Interviewer: A tyrosine, the last of three in a row, sits in a loop beside the helices of this site on UPF0223 protein SpyM50840, from Streptococcus pyogenes serotype M5.

The target sequence is: MSGNYYYPLDLSWSTEEISSVLHFLNKVELAYEKKVDAKQLLDSYKTYKTIVKSKAQEKQIDRDFQKVSGYSTYQVVKKAKAIEKGFFSLGN

The starting minibinder, 91 residues long, is: SEEDRAAEELYDKAKGELLAVFMELIRRLEEEGADAEELARELKRAYEERVRALVEGLRAKGLRDFEENAVRKLERVYNSLRRVLLMRGAQ

A model of the two together, with the target as the first chain:
Amino acid sequence: MSGNYYYPLDLSWSTEEISSVLHFLNKVELAYEKKVDAKQLLDSYKTYKTIVKSKAQEKQIDRDFQKVSGYSTYQVVKKAKAIEKGFFSLGN
Amino acid sequence: SEEDRAAEELYDKAKGELLAVFMELIRRLEEEGADAEELARELKRAYEERVRALVEGLRAKGLRDFEENAVRKLERVYNSLRRVLLMRGAQ
């Protein structure tokens, strides 16, 4: 079932907020599927956190996204924070 | 790289346009009582048009290597929006 999954969206978000959340999730995908720039990932995460403020909601989104994609937003953000600059890959 | 940025810009444009269509379809569903299945068909047509434009744009810029990733991401966006539209219409 390659690439046939969906993103966990919340309709209480505005169009701009949905786009920003998707932008962050796309960077997480890029980290596993190819490579991603740590600064760009962390910039997208900063915006993501202004939208998904609750730790409970953030954990739920991470769980839901990992269920459909196999990718962990937590692990990607953790790696990006450790290197701060440059490209990295978590590879599956 | 400049190529990565250019491909991302084309994907972002297609994504933004599809989101705008989706938000209007949701408004019609909720405010006008439009038929959810008919709206889902409209969403699918909008998605197909955006895929064609995205692929054409990537090819015009010599970015064919980015097609698979960009189209896959846009398909995931479409799947997400269709799921929400049909769920909201069933309520």

How do they meet?

Designer: The binder presents its first and third helices. All structures and binding outcomes here are computed estimates, and none has been measured.

Interviewer: What does threonine in place of Leu19 do, in the binder's first helix?

Designer: Predicted affinity holds about level, so the start remains the running best. Leucine rests against the target's Thr15, Ile18 and Ser19, while threonine only grazes Ser19. The binder shifts, and new contacts, including a salt bridge to target Lys27, may compensate.

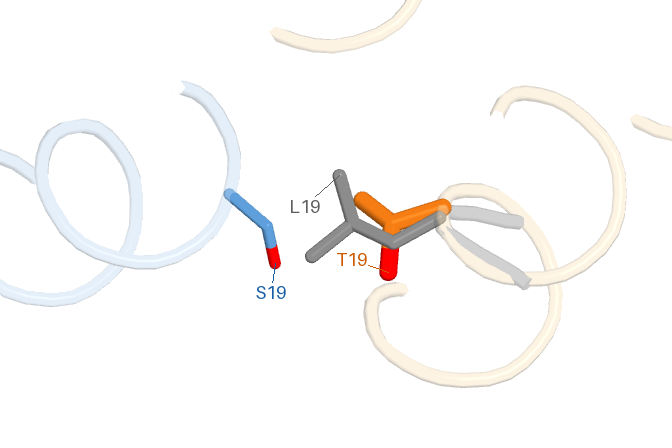
Threonine (orange) in place of Leu19 (gray, overlaid on the new pose), with target Ser19 (blue). The close-ups each come from a single predicted structure, whose polar contacts are dashed; the text goes by what most predictions agree on, which may be fewer bonds.

Interviewer: And glutamate in place of Arg83, in the third helix?

Designer: Predicted affinity falls sharply. Either side chain lies against target Tyr6, though binder Ser80 loses touch with target Leu9. The aromatic ring may prefer a positive neighbor to a negative one.

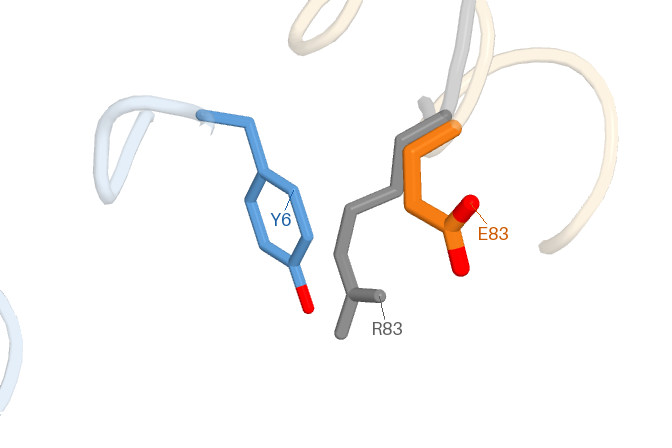
Glutamate in place of Arg83, with target Tyr6.

Interviewer: What about arginine in place of Asn79, a turn earlier?

Designer: That swap is predicted to impair binding. Asparagine hydrogen-bonds to the target's Asn4 and Tyr5 backbone. Arginine instead leans on target Tyr6 in a shifted pose, perhaps being too long to make those bonds.

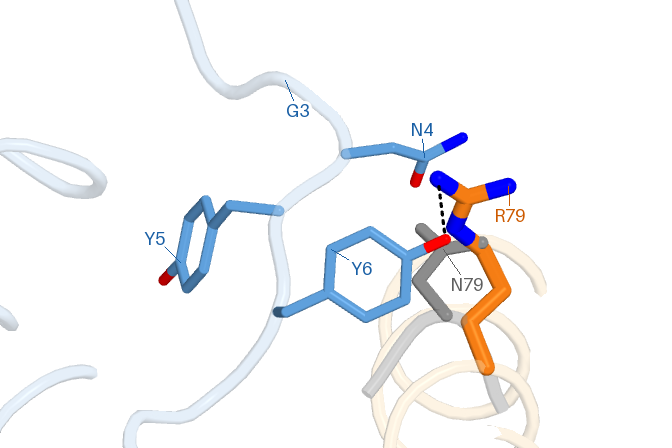
Arginine in place of Asn79, with target Asn4, Tyr5 and Tyr6.

Interviewer: How does tryptophan in place of Arg76 fare, on the same helix?

Designer: Predicted affinity falls a long way. Arginine forms salt bridges with the target's Glu29 and Glu33 and hydrogen-bonds to its Tyr5. Tryptophan keeps contact with target Tyr5 and Tyr7, but those polar links vanish and the binder moves. Aromatic bulk seems a poor substitute for charge here.

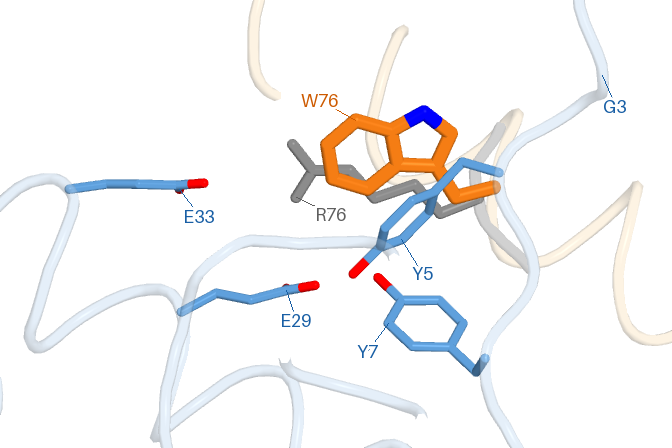
Tryptophan in place of Arg76, with target Tyr5, Tyr7, Glu29 and Glu33.

Interviewer: And methionine in place of Leu19, in the first helix?

Designer: Predicted affinity rises, and this candidate becomes the running best. Methionine keeps only target Ser19 of leucine's partners, and binder Lys15 loses its hydrogen bonds there. However, the pose shifts, bringing the binder's Phe22, Met23 and Ile26 against target Thr15. The flexible, unbranched side chain may let the helix settle better.

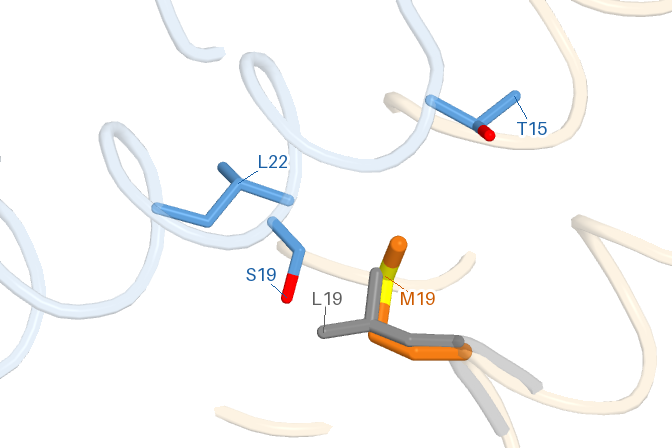
Methionine in place of Leu19, overlaid on the new pose, with target Thr15, Ser19 and Leu22.

Interviewer: With Met19 carried forward, what does aspartate in place of Glu8 do, earlier in that helix?

Designer: It is predicted to improve binding, so Asp8 joins the running best. Both acids pair with target Lys27 and touch target Leu30. Elsewhere, binder Val77 gains contact with target Tyr7, while binder Asn79 leaves target Tyr6. The shorter acid may fit better, but its own contacts don't explain the gain.

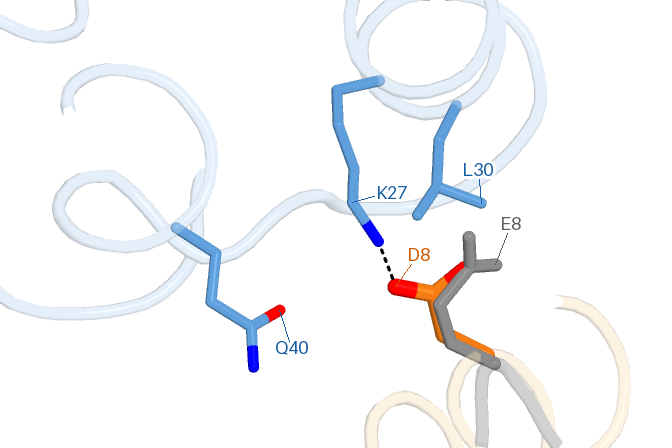
Aspartate in place of Glu8, with target Lys27, Leu30 and Gln40.

Interviewer: What about methionine in place of Val84, in the third helix?

Designer: There is a large fall in predicted affinity. Valine touches target Leu11, and methionine reaches Leu9 as well. But the binder shifts, and its Asp4 and Arg5 lose contacts with the target's Lys35, Phe87 and Asp37. Extra length here may pry the far end loose.

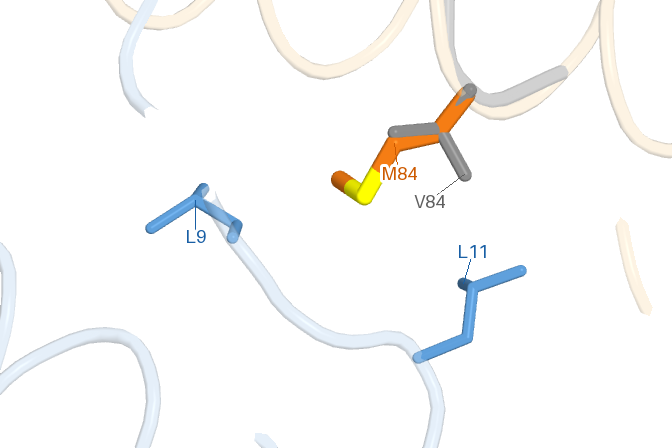
Methionine in place of Val84, overlaid on the new pose, with target Leu9 and Leu11.

Interviewer: And asparagine in place of the binder's Met19?

Designer: Predicted affinity falls. Asparagine keeps the contact with target Ser19 and even adds a hydrogen bond to it, so the contacts offer no clear cause. That bond may not repay the cost of taking an amide out of water.

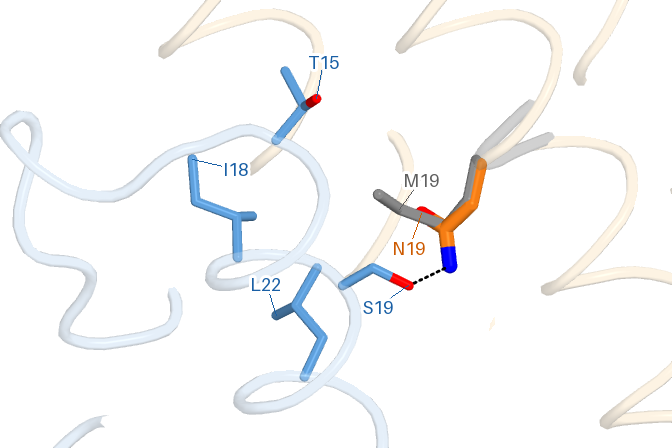
Asparagine in place of Met19, with target Thr15, Ile18, Ser19 and Leu22.

Interviewer: How does arginine in place of Lys73 fare, in the third helix?

Designer: Predicted binding is much the same, and lysine stays. Both lie against target Glu29, which suggests that either long, positive side chain serves.

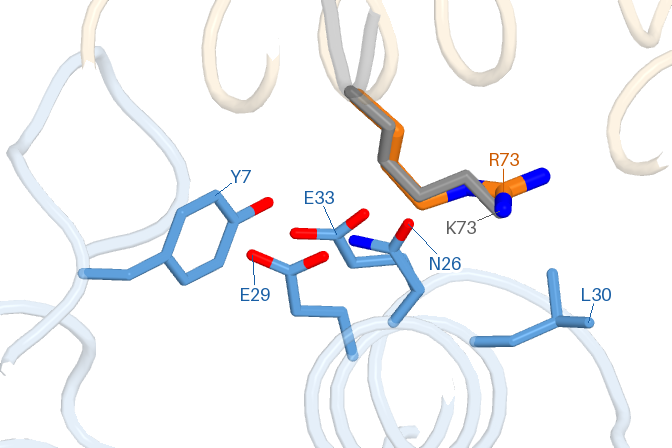
Arginine in place of Lys73, with target Asn26, Glu29 and Glu33.

Interviewer: What of tyrosine in place of Met23, in the first helix?

Designer: Predicted affinity hardly moves, so the running best stands. Methionine touches the target's Thr15 and Glu16, and tyrosine only Thr15. The Glu16 contact appears dispensable.

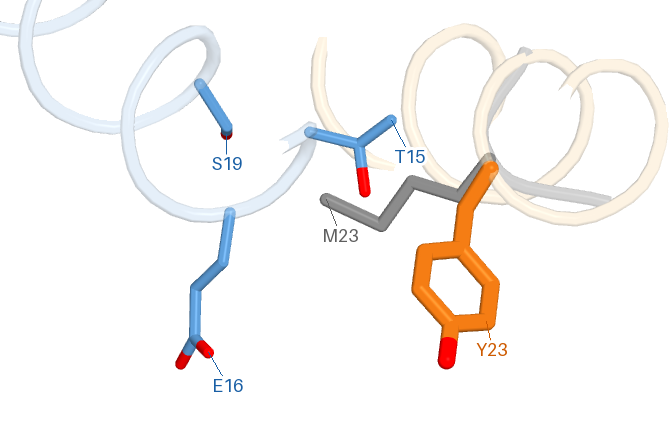
Tyrosine in place of Met23, with target Thr15, Glu16 and Ser19.

Interviewer: And isoleucine in place of Ser80, in the third helix?

Designer: This swap is predicted to impair binding severely. Serine hydrogen-bonds to the backbone of target Tyr7. The candidate cannot be placed reliably on the target, so its contacts are unknown. Isoleucine lacks the hydroxyl and may also crowd the loop.

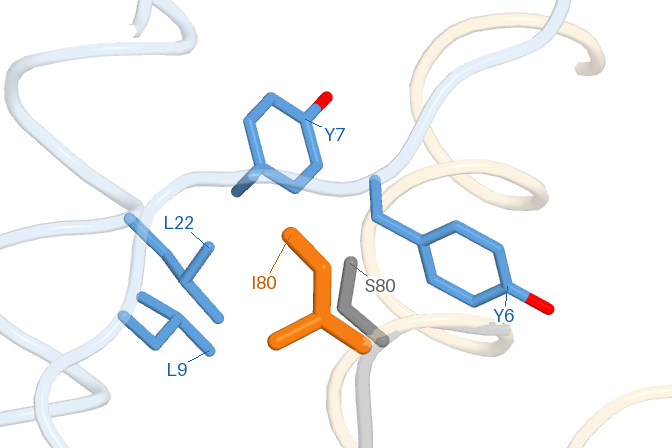
Isoleucine in place of Ser80, overlaid on the earlier pose, with target Tyr6, Tyr7, Leu9 and Leu22.

Interviewer: What does glutamine in place of the binder's Asp8 do?

Designer: Predicted affinity falls steeply. The salt bridge to target Lys27 disappears, and glutamine merely brushes target Leu30. Glutamate, of similar size, makes that bridge, so the missing charge is the likely cause.

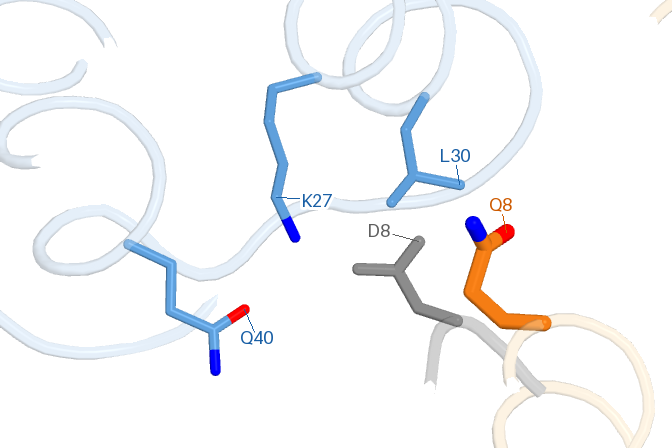
Glutamine in place of Asp8, with target Lys27, Leu30 and Gln40.

Interviewer: And phenylalanine in place of Tyr11, a turn along the first helix?

Designer: Little changes in predicted affinity, and tyrosine is kept. The hydrogen bond to target Asn26 goes, but the ring still rests there. Either the hydroxyl adds little, or new contacts from the binder's Asp4 and Lys15 offset its loss.

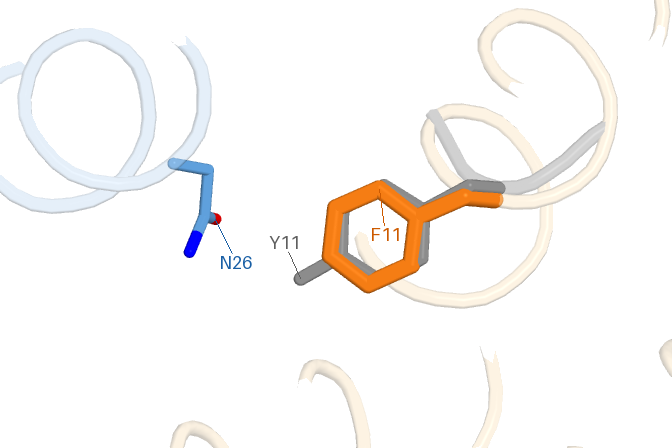
Phenylalanine in place of Tyr11, with target Asn26.

Interviewer: What about tryptophan in place of the neighboring Asp12?

Designer: It is predicted to impair binding greatly. Tryptophan spreads over the target's His23, Asn26 and Lys27 but gives up aspartate's salt bridge to Lys27. The binder's Asp4 and Arg5 lose contacts too. Broader local contact apparently cannot cover those losses.

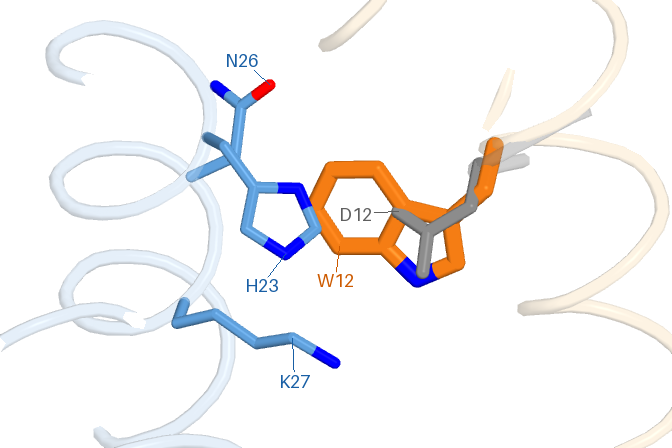
Tryptophan in place of Asp12, with target His23, Asn26 and Lys27.

Interviewer: How does phenylalanine in place of the binder's Arg76 fare?

Designer: Predicted affinity falls far below that of the running best. The ring still meets the target's Tyr5 and Tyr7, but arginine's hydrogen bonds to Gly3 and Tyr5 and its salt bridges to Glu29 and Glu33 are gone. As with tryptophan, this suggests the site needs arginine's charged tip.

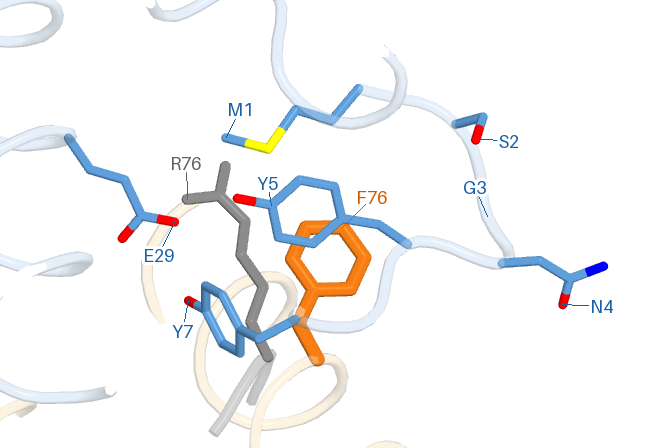
Phenylalanine in place of Arg76, with target Gly3, Tyr5, Tyr7 and Glu29.

Interviewer: And glutamine in place of Glu75, beside it?

Designer: Predicted binding is essentially unchanged, and glutamate stays. It only skims target Asn4, and glutamine makes no lasting contact, so this position probably contributes little.

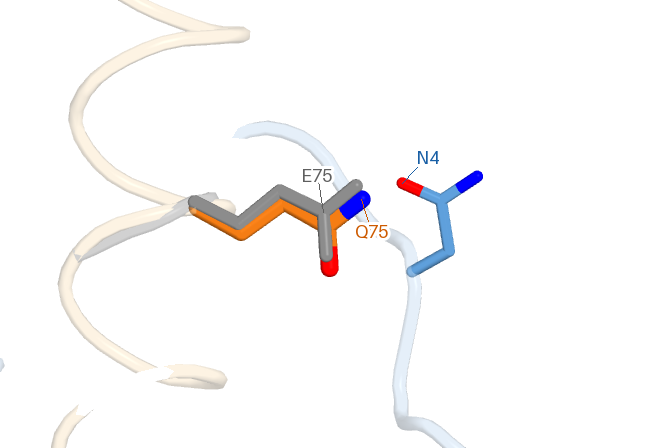
Glutamine in place of Glu75, with target Asn4.

Interviewer: Which candidate ranks best overall?

Designer: The one with methionine in place of Leu19 and aspartate in place of Glu8. Its predicted binding is far better than the start's, and its interface is modelled with confidence.

Its sequence is: SEEDRAADELYDKAKGELMAVFMELIRRLEEEGADAEELARELKRAYEERVRALVEGLRAKGLRDFEENAVRKLERVYNSLRRVLLMRGAQ

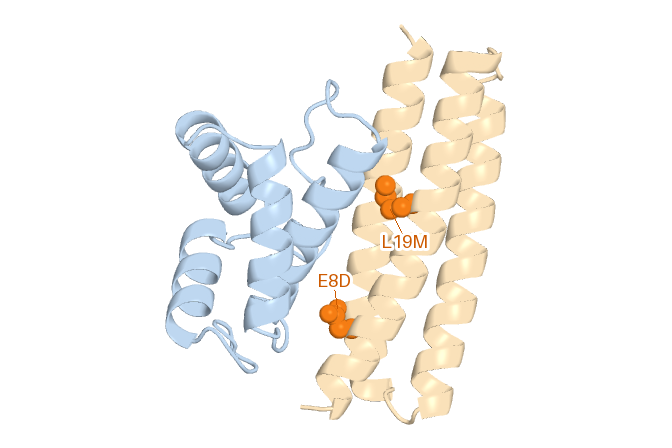
The final complex, with the target pale blue, the binder pale orange, and binder Asp8 and Met19 as orange spheres.

Interviewer: What does this target want from a binder?

Designer: On the binder's first helix, the predictions favor acids at positions 8 and 12 facing target Lys27, with aspartate preferred at 8. They also favor methionine at 19, perhaps for how it seats the helix against target Thr15.

On the third helix, they favor Arg76 between the target's tyrosines and glutamates, a small hydrogen-bonding Ser80 against the loop backbone, Arg83 beside target Tyr6, and a compact Val84 at target Leu11. Asparagine is preferred to arginine at 79, while binder positions 11, 23, 73 and 75 tolerate the swaps tried.

The predictions weigh against adding bulk at 80 or 84, reversing the charge at 83, or trading the salt bridges at 8, 12 and 76 for neutral side chains, however large.